The target was 8-oxo-dGTP diphosphatase from Micrococcaceae.

Target sequence: MTELTSTSTPAAEAGARPRGPRPVMGAAVLDRLDRPTRLLVGRRSSPEGLAGLWEFPGGKVEPGEDPRSALRREVREELGVDVRLDREVTAAHPEGWLLGNGARMRVFTAVIERGEARPLQDHDLLEWRALDRDRLQELEWIPADRPIVDALVEMLRD

Starting minibinder sequence: MKKKLKELTREEQIEVLIEHIIRQVRENPEASASPQALKYFVAAAILVLKAAIEEGETVEDFLNR

Computed backbone of the complex, before any changes:
């Protein structure tokens, strides 16, 4: 459905004018937390302008919703799995990574605790890819995600 | 400003995109901290506009978030 914002309710209108899109959460789903070797990436199927581009699964935080709870909900909706969240892939800005529409996304590493990942919503393909900067960057990412990929690889190099 | 993005000429859509980019860079200095950062942000903004046009957003909604 909505491309960059494949989620949520349209609602909220506090005060005079909303100052921007709602916070977004993204998951870097790893094969394992200790010495991970692969990242699960998703290729978008909609909208047409974004179809074929790769992204971290996730979505908007609903009003009153805890951000980590929002991320688990979105991952379940999009991939059909329950995940355990671990480390934040930290941006320079405390609210997260700037997206093309001005929203900010916070990204957390995660591992699957239950289920088998399937492309249930907004994606038509999921793939496990080696955690290698050059190989990952060969994918056609949504451009706002590219610096996040670099940061993830650097964070996990430890 | 209640006009839909898809009703604009291509030149007018480019002007909307430029206004969006200028505003976001002004409000978010990291978007222009390097040529690469700016390239990623501009590319992302172009895709957001394309999606907004496809979804029938108005100029006002796009520029005011």
């Amino acid at each position: 459905m909505t491309e960059l914002t494949s989620t949520s309710t349209p609602a909220a209108e506090a005060g005079a004018r909303p100052r921007g899109p709602r916070p977004v959460m993204g998951a870097a789903v790893l094969d394992r937390l200790d010495r991970p070797t692969r990242l699960l990436v998703g290729r978008r199927s909609s909208p047409e302008g974004l179809a074929g581009l790769w992204e971290f699964p996730g979505g908007k935080v609903e009003p009153g919703e805890d951000p980590r709870s929002a991320l688990r909900r979105e991952v379940r909706e999009e991939l059909g799995v329950d995940v355990r969240l671990d480390r934040e892939v930290t941006a320079a800005h405390p609210e997260g990574w700037l997206l093309g529409n001005g929203a900010r996304m916070r990204v957390f590493t995660a591992v699957i605790e239950r289920g088998e990942a399937r492309p249930l919503q907004d994606h038509d393909l999921l793939e496990w890819r080696a955690l290698d900067r050059d190989r990952l960057q060969e994918l056609e990412w949504i451009p706002a995600d590219r610096p996040i990929v670099d940061a993830l690889v650097e964070m996990l190099r430890d | 400003m209640k006009k839909k993005l898809k009703e604009l000429t291509r030149e007018e859509q480019i002007e909307v995109l430029i206004e969006h980019i200028i505003r976001q860079v002004r409000e978010n200095p990291e978007a222009s901290a390097s040529p690469q950062a700016l390239k990623y942000f501009v590319a992302a903004a172009i895709l957001v506009l394309k999606a907004a046009i496809e979804e029938g957003e108005t100029v006002e909604d796009f520029l005011n978030r």

All structures and binding changes described here were predicted by computation, and none was observed experimentally.

## Candidate 1: position 65

Editing the binder's Arg65 to Asn was predicted to improve binding. This residue, in the loop that ends the chain, rested against the target's Pro21 both before and after, so the contacts did not explain the gain. The shorter, uncharged side chain was kept, and this candidate became the parent, the best design so far and the base for further edits.

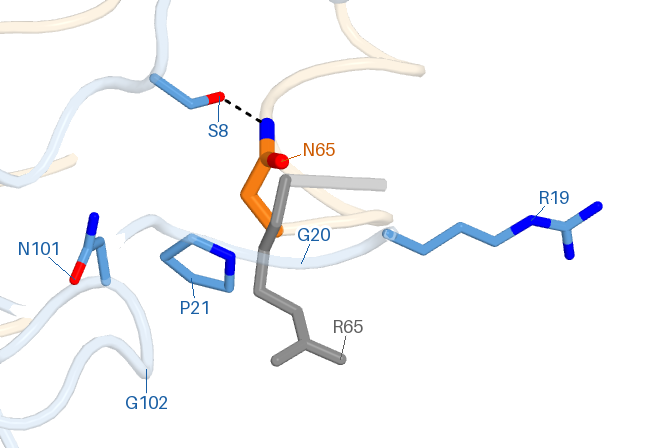
Arg65 to Asn near the target's Arg19, Gly20 and Pro21, with the old side chain gray, the new one orange and target residues blue. In every panel, a dashed line is a polar contact in that particular model; the description keeps to bonds found in a majority of the models.

## Candidate 2: positions 41 and 55

With Phe41 to Val and Glu55 to Arg, both in the binder's third helix, predicted affinity fell sharply. Phe41 had covered the target's Leu98 and Gly100, whereas valine only grazed Leu98. Glu55 had brushed the target's Pro47, and arginine found no lasting partner. Glycine leaves its backbone exposed for a flat ring to lie on, so losing the ring was the likelier cause, although the edits were not separated.

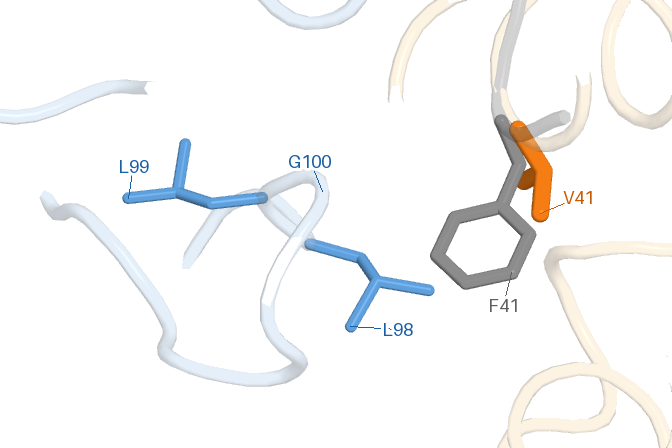
Phe41 to Val beside the target's Leu98, Leu99 and Gly100.

## Candidate 3: positions 28 and 43

The candidate combining Asn28 to Ile and Ala43 to Ile ranked far lower than the parent. Asn28, in a binder loop, had leaned on the target's Leu98 and hydrogen-bonded to its Arg104, while Ala43 in the third helix had met the target's Pro143. The variant could not be placed reliably on the target. Isoleucine has no side-chain group for hydrogen bonding and is much bulkier than alanine, so either edit could have been responsible.

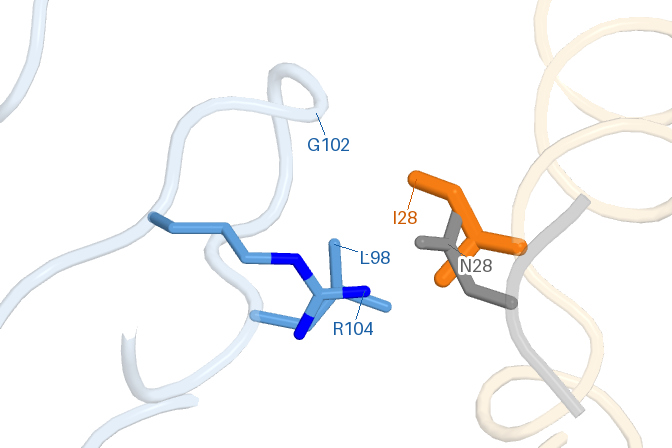
Asn28 to Ile with the target's Leu98, Gly102 and Arg104.

## Candidate 4: positions 24 and 47

Gln24 to Asp together with Leu47 to Gly was predicted to be very harmful. Gln24, in the binder's first helix, had only skimmed the target's Leu98, Asn101 and Gly102, but Leu47 in the third helix had sat against the target's Leu50 and Pro143. No dependable bound structure emerged. Glycine removes a hydrophobic side chain and tends to loosen a helix, which made it a plausible culprit, though the new charge at position 24 may have contributed.

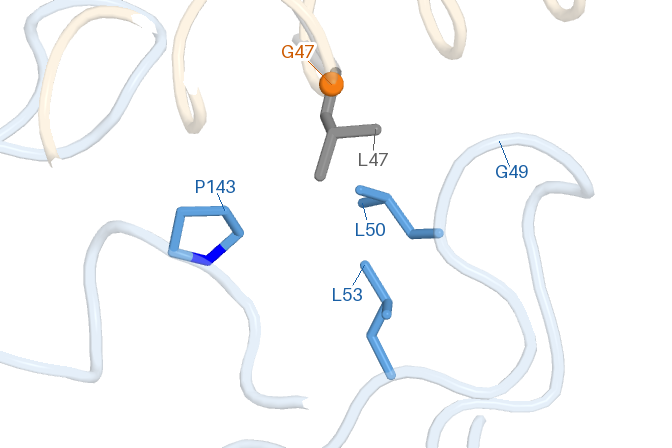
Leu47 to Gly facing the target's Leu50, Leu53 and Pro143.

## Candidate 5: positions 28 and 64

Computed binding went down with Asn28 to His and Asn64 to Phe. Histidine preserved the contact with the target's Leu98 and the hydrogen bond to its Arg104, and also lay against that arginine. Position 64, in the binder's fourth helix, traded a faint contact with the target's Gly20 for faint ones with Pro18 and Arg19. Nothing obvious was lost, and the contacts left the decline unexplained.

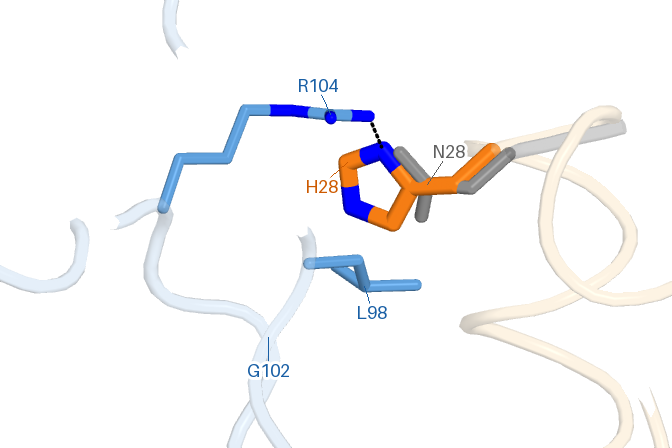
Asn28 to His alongside the target's Leu98, Gly102 and Arg104.

## Candidate 6: position 44

The single edit Ala44 to Leu was predicted to impair binding severely. In the parent, this third-helix alanine sat against the target's Ala144; with leucine, the binder's placement became uncertain. Two facing alanines let their backbones approach closely, so there was probably no room for a larger side chain, however hydrophobic.

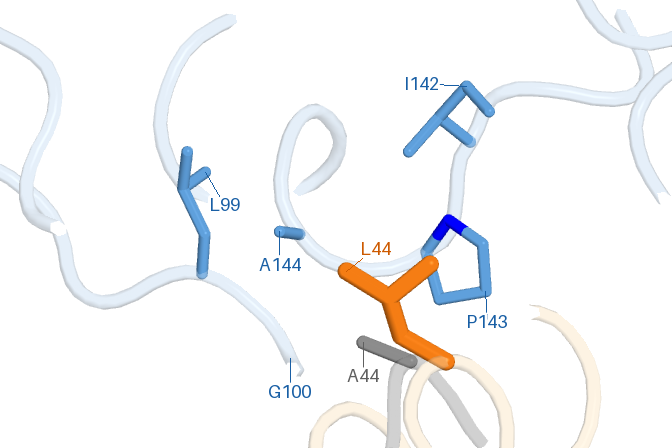
Ala44 to Leu near the target's Ile142, Pro143 and Ala144.

## Candidate 7: positions 24 and 45

Predicted affinity fell steeply when Gln24 to Thr was paired with Ala45 to Ile. Both binder positions went from glancing contacts to closer ones, Thr24 with the target's Leu98 and Ile45, in the third helix, with its Gly100. However, the binder's Phe41 lost its own contact with Gly100. The added bulk may have displaced a more valuable interaction, which is why an edit's neighbors deserve inspection too.

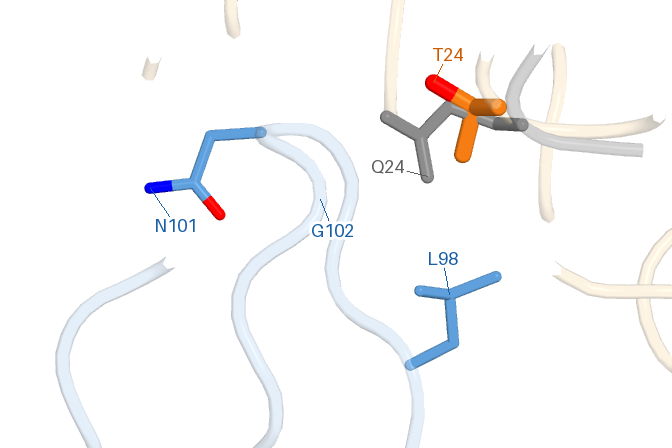
Gln24 to Thr with the target's Leu98, Asn101 and Gly102.

## Candidate 8: positions 44 and 65

Ala44 to Val with Asn65 to Gln ranked much lower than the parent. The old residues had touched the target's Ala144 and Pro21, respectively, and the variant gave no trustworthy arrangement to compare. Since leucine alone at position 44 had behaved similarly, crowding there was the simplest reading, although an effect of glutamine could not be excluded.

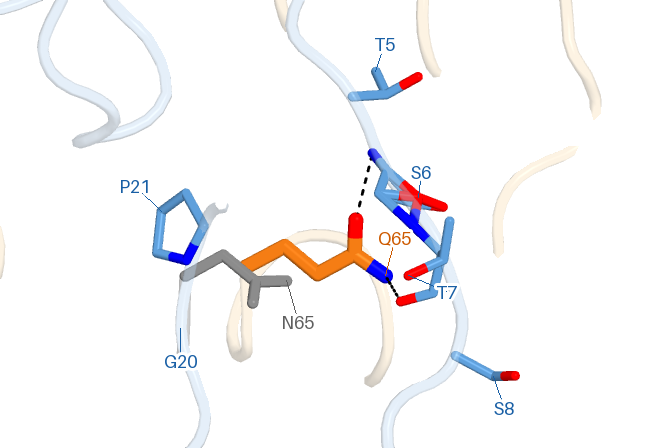
Asn65 to Gln near the target's Ser8, Gly20 and Pro21.

## Candidate 9: positions 30 and 40

Glu30 to Arg and Tyr40 to Phe sent computed binding far down. Glu30, in the binder's second helix, had formed a salt bridge with the target's Arg104, and Tyr40 in the third helix had lain across the target's Arg146 and Pro147. The new complex was too uncertain to read. Putting a positive charge opposite Arg104 would be expected to turn attraction into repulsion, but loss of the tyrosine hydroxyl was not tested separately.

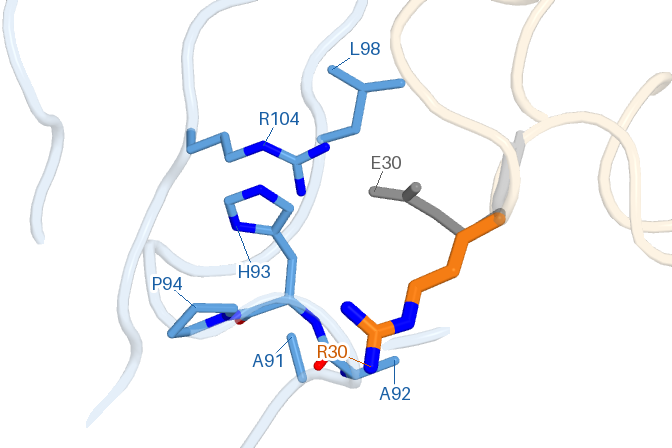
Glu30 to Arg, with the variant overlaid on the parent's pose, near the target's His93, Leu98 and Arg104.

## Candidate 10: positions 40 and 45

The pair Tyr40 to Val and Ala45 to Tyr was predicted to be strongly harmful. Valine still reached the target's Pro147 but no longer its Arg146, and the new tyrosine settled on the target's Gly100. The binder's Glu30 gained contact with the target's Leu98, yet Phe41 came away from Gly100 and Ala44 from the target's Ala144. As in candidate 7, a large residue at position 45 seemed to compete with Phe41, here alongside the loss of a ring at position 40.

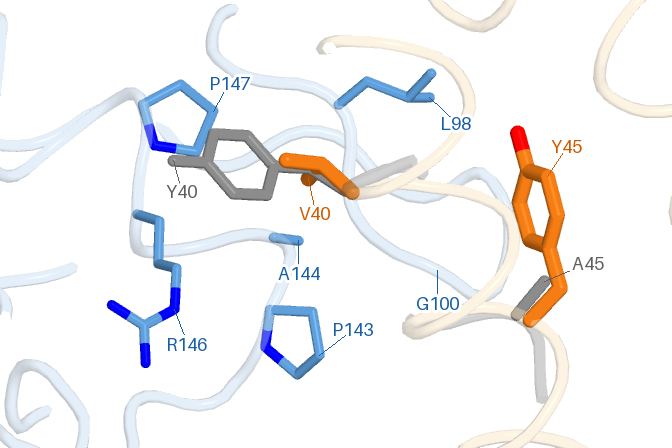
Tyr40 to Val and Ala45 to Tyr with the target's Gly100, Ala144, Arg146 and Pro147.

## Candidate 11: position 51

Ala51 to Tyr was predicted to be harmless, ranking about level with the parent. This third-helix position went from a light touch on the target's Pro47 to a firm one. Elsewhere, contact with the target's Pro143 passed from the binder's Leu47 to Ala44, and the binder's Glu54 no longer held its charge near the target's Glu48. Gains and losses may have canceled, and the edit was not kept.

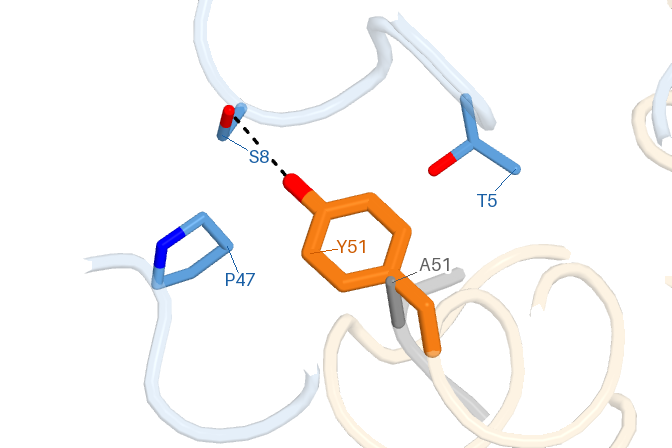
Ala51 to Tyr beside the target's Thr5, Ser8 and Pro47.

## Candidate 12: position 57

Predicted affinity was essentially unchanged by Glu57 to Arg. Neither side chain at this binder loop position made a persistent contact with the target, which probably explained why even a charge reversal was tolerated. Candidate 1 remained the parent.

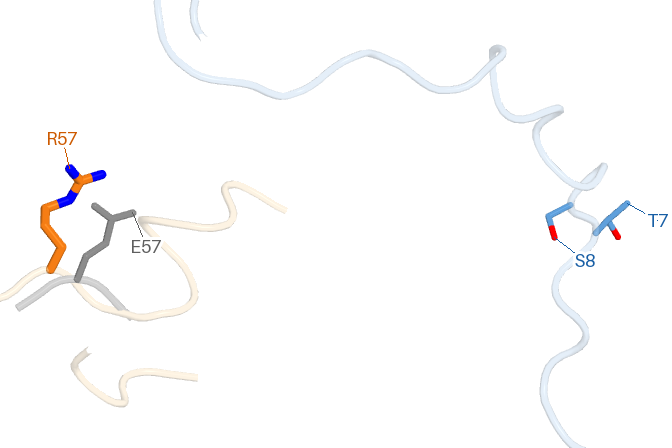
Glu57 to Arg with the target's Thr7 and Ser8.

## Candidate 13: positions 30 and 47

With Glu30 to Asp and Leu47 to Val, computed binding went up. Aspartate maintained the salt bridge to the target's Arg104 on a shorter side chain. Valine stayed against the target's Pro143 and exchanged Leu50 for Leu53, while the binder's Ala44 also gained contact with Pro143. Both edits kept their chemistry while reducing size, perhaps letting the binder sit more snugly. Neither could be credited alone, and both passed into the new parent.

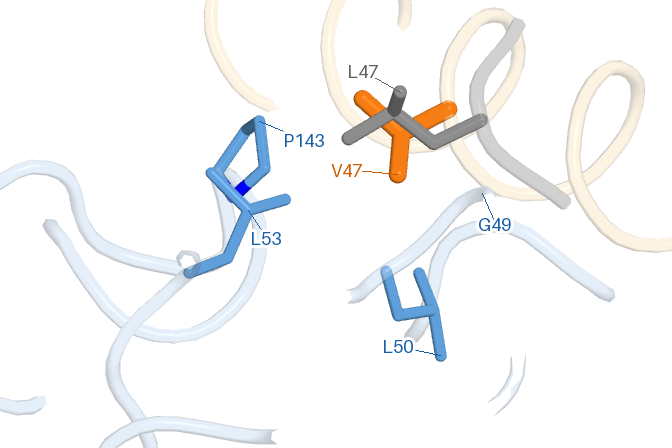
Leu47 to Val facing the target's Leu50, Leu53 and Pro143.

## Candidate 14: position 55

Glu55 to Phe was predicted to impair binding. In the current parent, Glu55 rested on the target's Pro47, whereas phenylalanine held no stable contact. Aromatic rings often pair well with proline, but this one apparently could not take up a suitable position, and the edit was dropped.

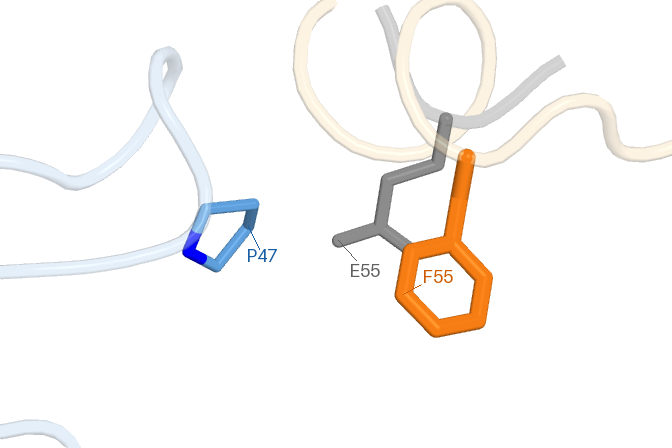
Glu55 to Phe near the target's Pro47.

## Candidate 15: position 41

Predicted affinity fell a long way with Phe41 to Asp. The ring had spanned the target's Leu98 and Gly100, and without it no convincing binding mode was found. A short, charged side chain is costly to bury against leucine and offers little nonpolar surface. This single edit supported the suspicion from candidate 2 that the binder depended on Phe41.

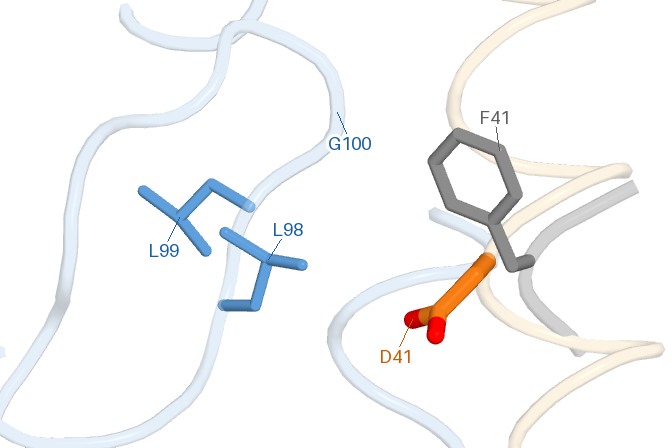
Phe41 to Asp beside the target's Leu98, Leu99 and Gly100.

## Candidate 16: positions 48 and 51

The candidate carrying Val48 to Ala and Ala51 to Val, both in the third helix, ranked higher than the parent. Ala48 retained valine's contacts with the target's Gly100 and Asn101. Ala51 had rested on the target's Leu50 alone, while Val51 reached Pro47 and Gly49 as well, although the binder's Glu55 lost its contact with Pro47. Moving bulk one turn along the helix may have matched the surface better, and the edits were kept together.

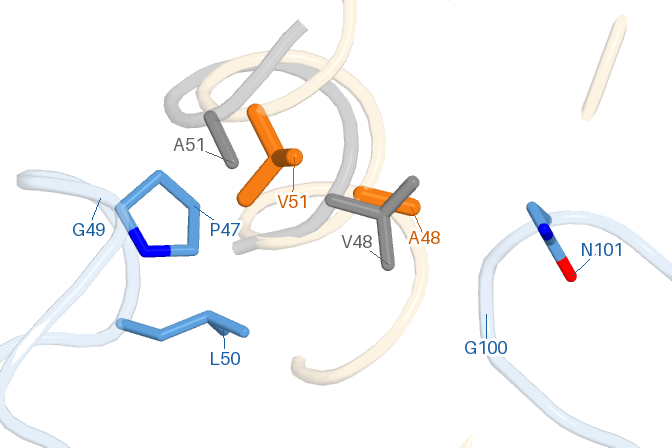
Ala51 to Val and Val48 to Ala with the target's Pro47, Gly49, Leu50, Gly100 and Asn101.

## What the predictions favored

Candidate 16 was the best design overall and ranked far higher than the start, with a confidently predicted interface. It carried Glu30 to Asp, Leu47 to Val, Val48 to Ala, Ala51 to Val and Arg65 to Asn.

Final sequence: MKKKLKELTREEQIEVLIEHIIRQVRENPDASASPQALKYFVAAAIVALKVAIEEGETVEDFLNN

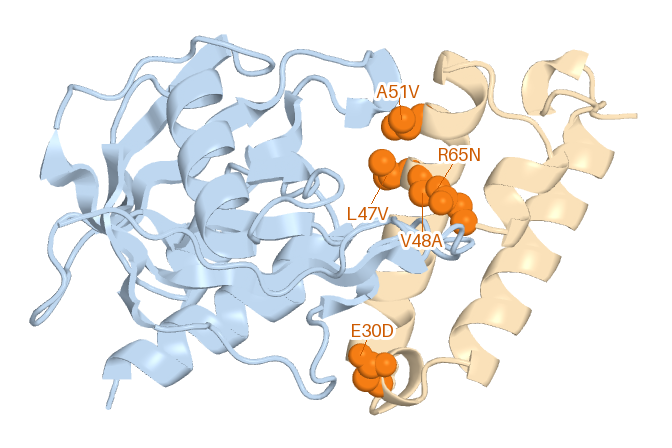
The final complex, with the target pale blue, the binder pale orange and side chains that differ from the start as orange spheres.

The binder's third helix carried most of the interface. The predictions favored aromatic residues at one end: Tyr40 on the target's Arg146 and Pro147, and Phe41 on its Leu98 and Gly100. They favored small side chains in the middle, with Ala43 and Ala44 against the target's Pro143 and Ala144 region, and Ala48 against its Gly100 and Asn101. Compact valines suited position 47, on the target's Pro143, and position 51, on its Pro47, Gly49 and Leu50.

Around this core, the favored design met the target's Arg104 with a hydrogen bond from Asn28 and an acidic side chain at position 30, and it ended in a neutral Asn65. The binder's His20 hydrogen-bonded to the target backbone at Gly100, and its Glu54 did so at Glu48 and Gly49, though neither was varied.

The clearest things to avoid were enlarging the binder's Ala44 and removing the ring of Phe41, with a smaller predicted penalty for phenylalanine at position 55. Paired edits also argued, less directly, against bulk at positions 43 and 45, glycine at 47, a positive charge at 30 and replacing Asn28.